Sequence variants of a minibinder against cyanophage Pam3 gp18

The target was a cyanophage baseplate Pam3 plug gp18 domain-containing protein, or possibly one domain of it, and the binder was an 86-residue minibinder.

Target sequence: MANFYEIPFSPAPQAFRVTLSGVEYTLTVQYRAADDAGWMLDIADANGAPIIGGLPLVTGTDLLAPYAYLGLGGRLWVQGADNPDNTPTFDDLGVGSHVLWVTD

Starting binder: SLRIEIFKYDEKDYKSEDDLKDAMKKKAKKVIDKAKKDGIKEQLVLVRVRRLEGGEIKYQTFFAGYDAKPPKDEVELKILKVARPN

Backbone model:
Amino acid sequence: MANFYEIPFSPAPQAFRVTLSGVEYTLTVQYRAADDAGWMLDIADANGAPIIGGLPLVTGTDLLAPYAYLGLGGRLWVQGADNPDNTPTFDDLGVGSHVLWVTD
Amino acid sequence: SLRIEIFKYDEKDYKSEDDLKDAMKKKAKKVIDKAKKDGIKEQLVLVRVRRLEGGEIKYQTFFAGYDAKPPKDEVELKILKVARPN
Repeated sequence: MANFYEIPFSPAPQAFRVTLSGVEYTLTVQYRAADDAGWMLDIADANGAPIIGGLPLVTGTDLLAPYAYLGLGGRLWVQGADNPDNTPTFDDLGVGSHVLWVTD
Repeated sequence: SLRIEIFKYDEKDYKSEDDLKDAMKKKAKKVIDKAKKDGIKEQLVLVRVRRLEGGEIKYQTFFAGYDAKPPKDEVELKILKVARPN
């Protein structure tokens, strides 16, 4: 069975460090209401060098699938609050909705 | 190819921790059995428990899952861990 971990987001624009499968990253999230994009994630290395920018936190897919060539070692999935398929709202990110790091 | 279902429980609705966990395991097993019948390759079941500790409300999340490997006869609930903060 795959292993699942929660990445501890809060419903606020923020940047924080997290260790995923032994590697430290800086994660930045911002909410973009003007273009209906919702919550957007930037992934940087421990030194702040960009790895992936502008990932929309949407459900129903592995967000890292287009970036498999980077070999980050896990999948990134989003579960909506009451309906797991619903995109996180401004207020529910990391409260009712969860962002999951998935390893085999 | 990953299907996710979430269920919410309140510990006050159960007489014991064993009764609560039995209910959660039975629900997760039902979802996993249906996922196998539906041909789903991976199913995640999240179970969130509302607990009252010393007058304070706290939540605990468990997960159970199915992948293409042979399933066990009963469902194992695991605590959903938080990725290591810096």

The site spanned target strands carrying F4, E6, R17, T19, W77, Q79 and L100, along with loop residues such as P8, D82 and P84. It offered hydrophobic side chains, several charges and backbone available for hydrogen bonding. All structures and effects described here were computed, not measured experimentally.

Each variant was built on and compared with the reference, meaning the best design up to that point, initially the starting binder. Below, target residues are labelled as such, and all others belong to the binder.

With F63P+R84Y in place, predicted binding fell. F63, in the binder's third strand, had rested against target F4, while loop residue R84 shared a backbone hydrogen bond with target T19. The variant could not be placed reliably on the target. Proline lacks the amide hydrogen used in strand pairing, which made F63P a plausible but unproven cause.

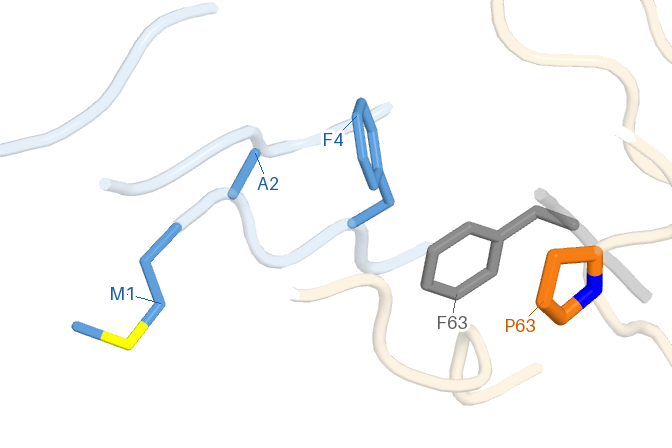
F63P near target M1, A2 and F4, with the old side chain gray, the new one orange and target residues blue. Dashes in these pictures mark polar contacts in a single prediction; the description keeps to bonds found in a majority of the models.

The L2Y+N86Y variant was predicted to lose affinity. L2 had lain against target F4 and W77, and the C-terminal N86 had paired its backbone with target R17. Either tyrosine may have been too bulky for its loop position, but there was no dependable model of the complex to check.

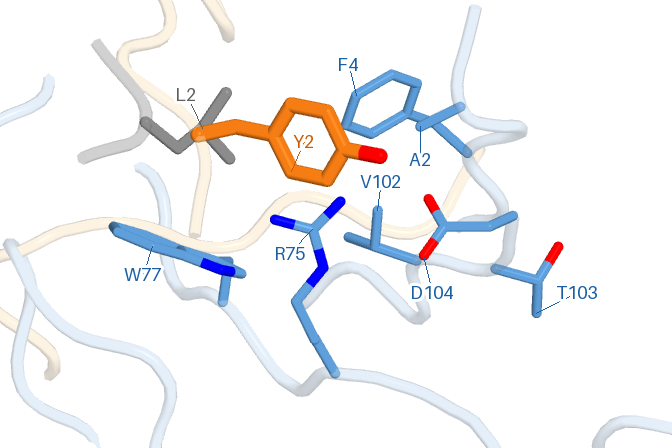
L2Y overlaid on the reference pose, near target F4, R75 and W77.

The I4E+L44Y variant was computed to bind less strongly than the reference. I4, in the first strand, had contacted target Q79 and P84, and L44, in the second, had met target F4. The new arrangement was uncertain. Partly burying a glutamate's charge could have been costly, as could crowding target F4 with another ring.

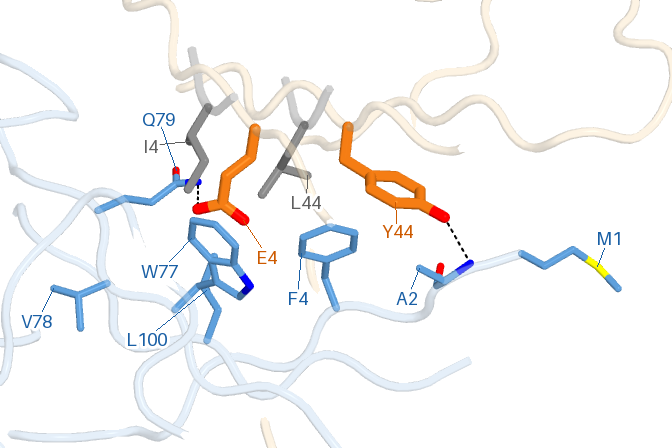
I4E and L44Y near target F4, W77 and Q79.

With I6F+R84N, modelled binding weakened. I6, in the first strand, had sat against target P84, and no trustworthy pose emerged after the edits. Since R84 held target T19 through backbone atoms that asparagine also has, the larger ring at position 6 seemed the likelier problem.

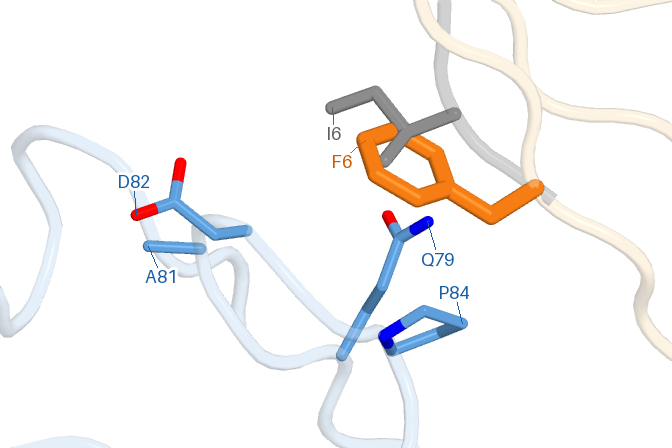
I6F near target Q79, D82 and P84.

The L2W+D67A variant was expected to lose affinity. D67, in the third strand, had only grazed target M1 and A2, whereas L2 had nestled against target F4 and W77. The new contacts were unresolved. Together with the tyrosine result, this suggested limited room at position 2, although neither ring was tested alone.

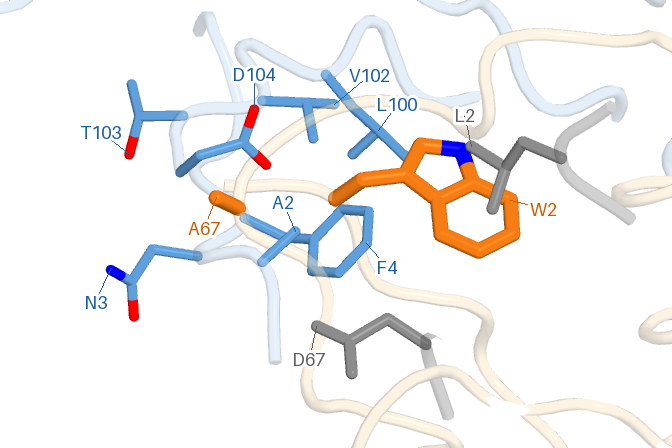
L2W and D67A overlaid on the reference pose, near target A2, F4 and V102.

For A83N+N86Q, predicted binding was weaker than the reference's. Both positions lay in the binder's C-terminal tail, where A83 paired its backbone with target E6 and touched target I7, and N86 paired with target R17. Longer side chains may have disturbed that close approach, though the variant's placement was too doubtful to tell.

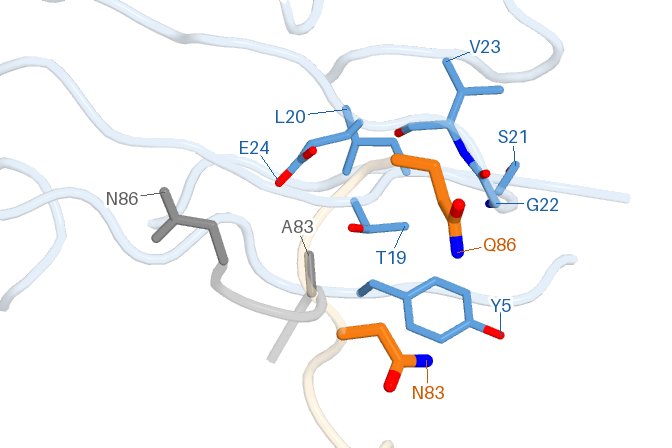
A83N and N86Q overlaid on the reference pose, near target Y5, T19 and E24.

With F63W+L80A in place, computed binding dropped. L80, in the tail, had fitted among target F4, Y5, E6 and L100, a surface that alanine's methyl group could hardly cover. Tryptophan also added bulk where F63 had met target F4. Either change might explain why the variant had no convincing bound pose.

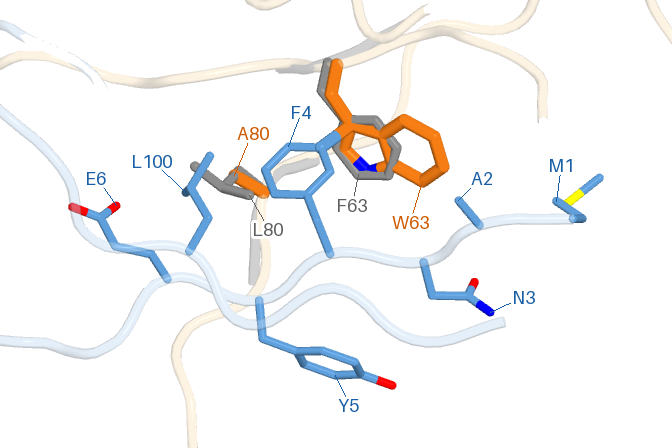
F63W and L80A near target F4, Y5, E6 and L100.

The K78M+K81V variant lost predicted affinity. K78 had leaned on target M1, and K81 had made a backbone hydrogen bond with target E6. The edits removed two positive charges from the tail, but neither lysine had formed a salt bridge with the target. The old contacts did not explain the loss, and the new ones were uncertain.

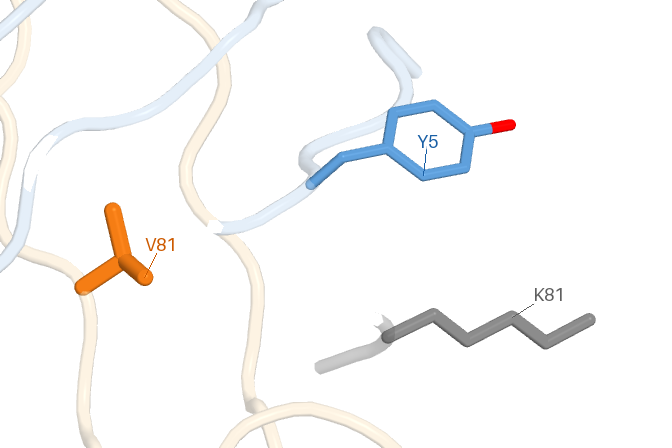
K81V overlaid on the reference pose, beside target Y5.

The K78T+L80F variant was modelled as binding less strongly than the reference. Threonine shortened the side chain that had reached target M1, and phenylalanine put a rigid ring where leucine had fitted between target F4 and L100. No reliable complex resulted. Taken with the alanine variant, this hinted that position 80 depended on shape as well as hydrophobicity.

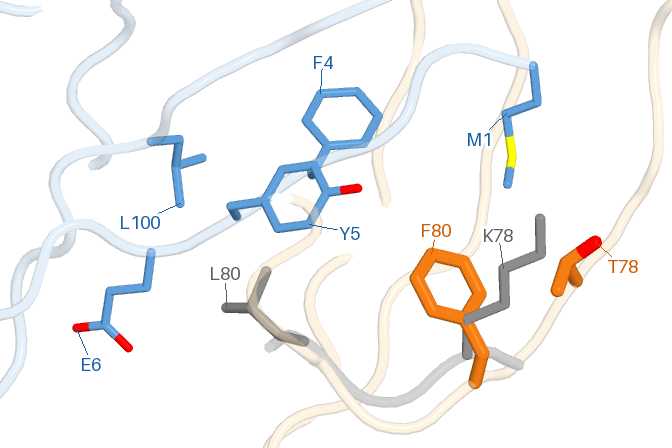
K78T and L80F overlaid on the reference pose, near target M1, F4 and L100.

With I6L+F63Y in place, predicted binding rose sharply. Y63 kept the ring contact with target F4 and added a hydrogen bond to that residue's backbone, something tyrosine's hydroxyl allows and phenylalanine's side chain cannot do. L6 only brushed target Q79, D82 and P84, where I6 had rested on the proline. The new bond was an attractive explanation, but the edits were not separated. Both were carried forward in the new reference.

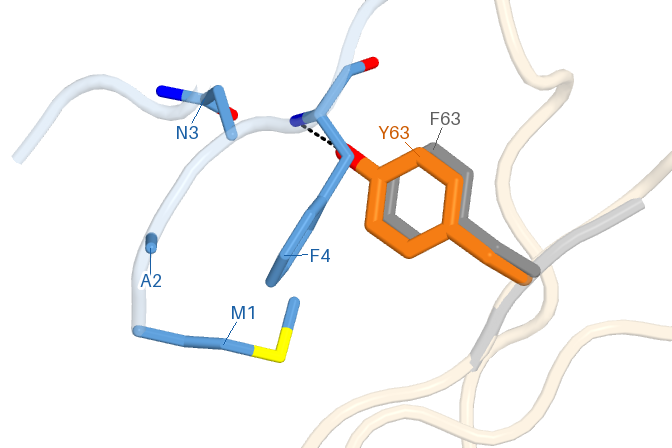
F63Y near target M1, A2, N3 and F4.

The S1W+A83Q variant was predicted to lose a great deal of affinity. The N-terminal S1 had made no consistent target contact, while A83 had paired with the backbone of target E6. The variant's pose was unreliable. As with asparagine, a larger residue at 83 may have lifted the tail away, although the tryptophan could also have interfered.

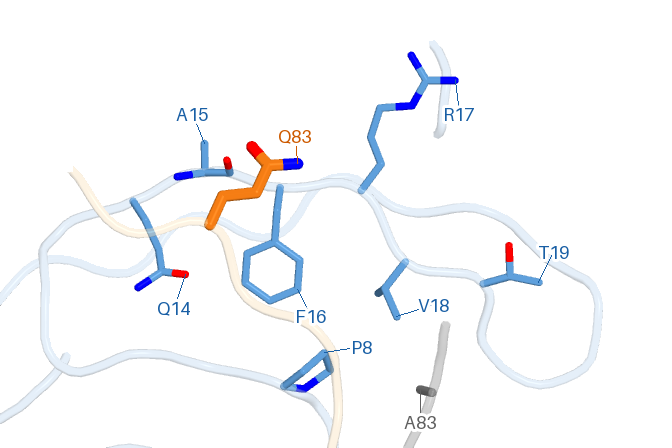
A83Q overlaid on the reference pose, near target P8, F16 and R17.

The P70K+R84N variant was computed to bind far more strongly than the reference. Loop residue P70 had had no lasting target contact, and K70 only skimmed target M1, against which K78 stopped packing. N84 kept the backbone hydrogen bond with target T19. These contacts did not explain so large a gain, though removing proline might have let the loop settle differently. R84N had also appeared in a weaker variant, so its partner edit or the background probably mattered. This variant became the reference.

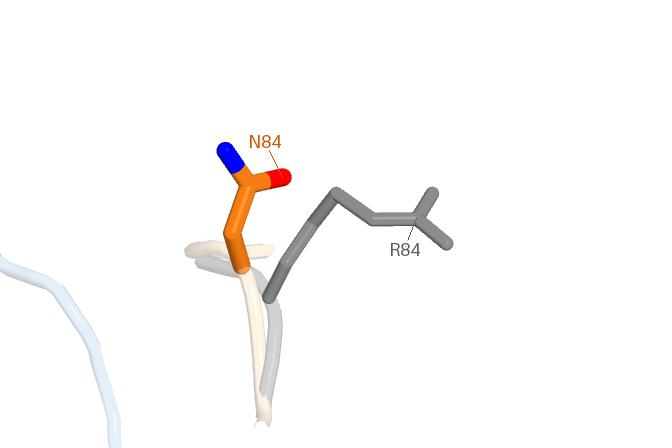
R84N, with no target residue close enough to be drawn.

With K78Y+V82L, predicted binding stayed about level. Y78 rested on target M1, whereas K78 had only grazed target N3, and L82 lay against target E6 where V82 had met target P8. These tail positions seemed able to trade one contact for another without a net benefit, and the edits were not kept.

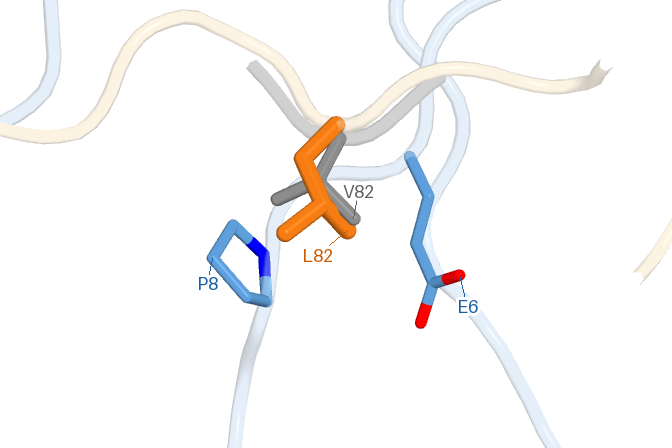
V82L near target E6 and P8.

The L80R+K81L variant suffered a large loss of predicted affinity. No credible pose remained to show whether position 81 still paired with target E6. Arginine brought a charge to leucine's largely hydrophobic seat among target F4, Y5, E6 and L100, and the nearby glutamate may not have offset the cost of burying it. A contribution from K81L could not be excluded.

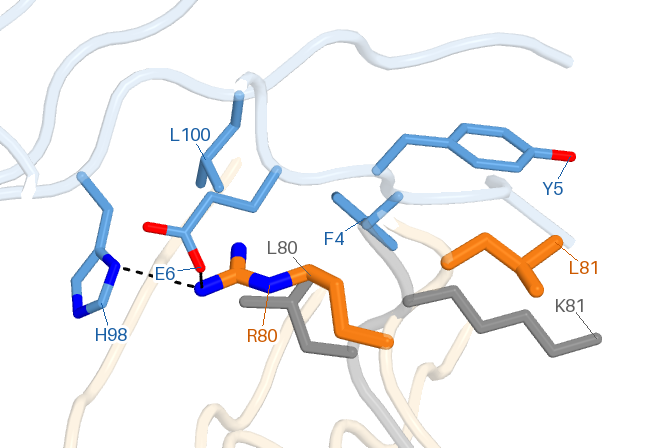
L80R and K81L near target F4, Y5, E6 and L100.

The L6I+Y63F variant was expected to bind less strongly than the reference. It restored both starting residues. F63 still touched target F4 but lacked the hydrogen bond, and I6 made only glancing contacts, whereas L6 in this reference sat against target D82 and P84. The reversal supported the leucine and tyrosine as a pair without showing which mattered more.

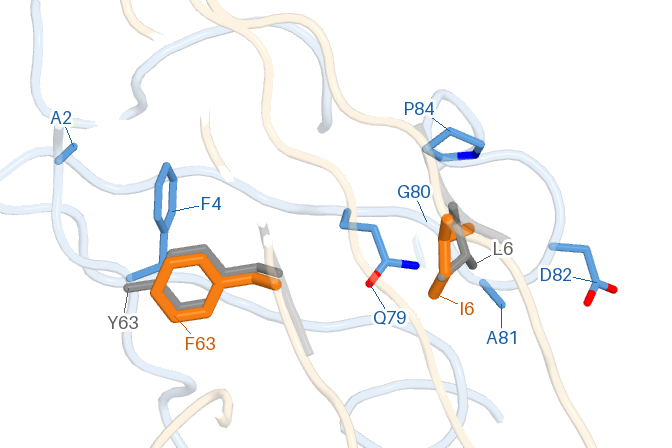
L6I and Y63F near target F4, D82 and P84.

With L46K+Y63P in place, modelled binding fell steeply. L46, in the second strand, had lain against target Q79, and Y63 had supplied both a ring and a hydrogen bond to target F4. The complex could not be modelled with confidence. Proline removed the ring and hydroxyl and probably distorted the strand, while lysine may have put a charge in a sheltered spot.

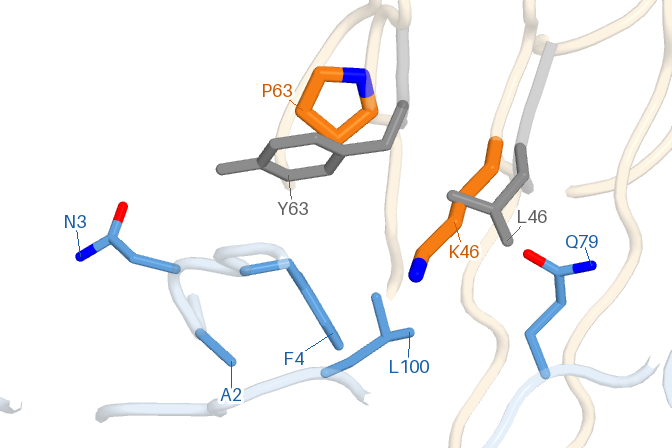
L46K and Y63P overlaid on the reference pose, near target F4, Q79 and L100.

The I4S+N84M variant was predicted to lose much of its affinity. S4 barely reached target W77, Q79 and P84, where I4 had packed against the latter two, while M84 preserved the backbone bond with target T19. Elsewhere, E5 gained a backbone hydrogen bond to target Q79, L46 and T61 met target H98, and Y63 lost its bond to target F4. Shrinking position 4 may have let the sheet shift into a poorer fit despite those added contacts.

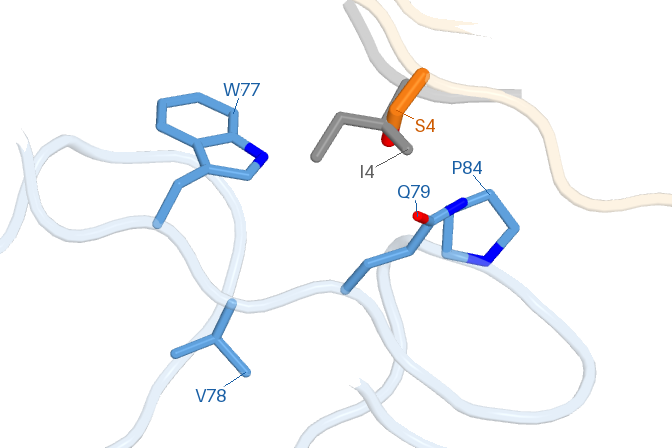
I4S near target W77, Q79 and P84.

The G65F+K81P variant was computed to bind about as strongly as the reference. G65, in the third strand, had scarcely touched target M1, whereas F65 covered target M1, A2 and F4. P81 added contact with target F4 and Y5 and kept the backbone bond with target E6, presumably through its carbonyl. Y63 lost its hydrogen bond to target F4, which may have cancelled the extra packing. The reference stayed unchanged.

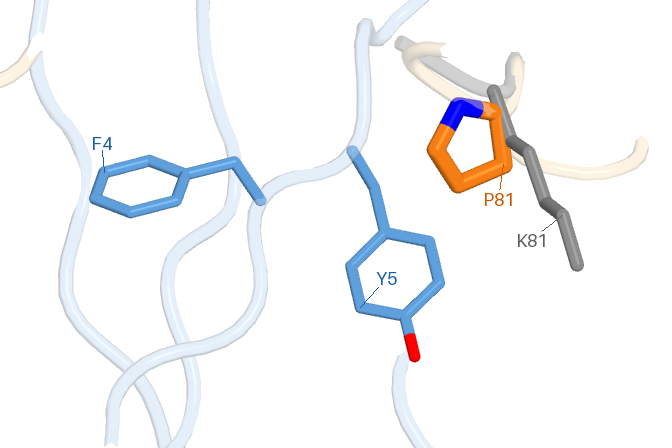
K81P near target F4 and Y5.

The best design overall carried I6L+F63Y+P70K+R84N. It had a confidently modelled interface and was predicted to bind far better than the start.

Final binder: SLRIELFKYDEKDYKSEDDLKDAMKKKAKKVIDKAKKDGIKEQLVLVRVRRLEGGEIKYQTFYAGYDAKKPKDEVELKILKVANPN

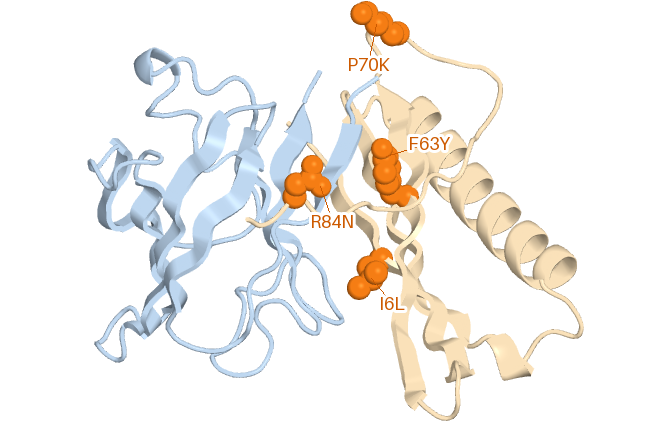
The whole final complex, with the target pale blue, the binder pale orange and side chains that differ from the start as orange spheres.

The predictions favored a binder that surrounded target F4 with leucines at 2, 44 and 80 and a tyrosine at 63 able to hydrogen bond to the target backbone. Next to these, they favored medium-sized aliphatic side chains at 4, 6 and 46 over the patch formed by target Q79, D82 and P84. In the final model, K8 and E42 formed salt bridges with target D82 and R75 respectively, and R48 bonded to the backbone of target V95, although none of these positions was varied.

They also favored a tail that paired its backbone with target E6, T19 and R17 through positions 81, 83, 84 and 86. The preferred version had a small alanine at 83, an asparagine at 86 that also bonded to target E24, and N84 together with K70. Because edits came in pairs, the cautions were inferences: avoid proline at 63, large rings at 2 or 6, small polar or charged residues at 4, extra bulk at 83, and shrinking, enlarging or charging L80.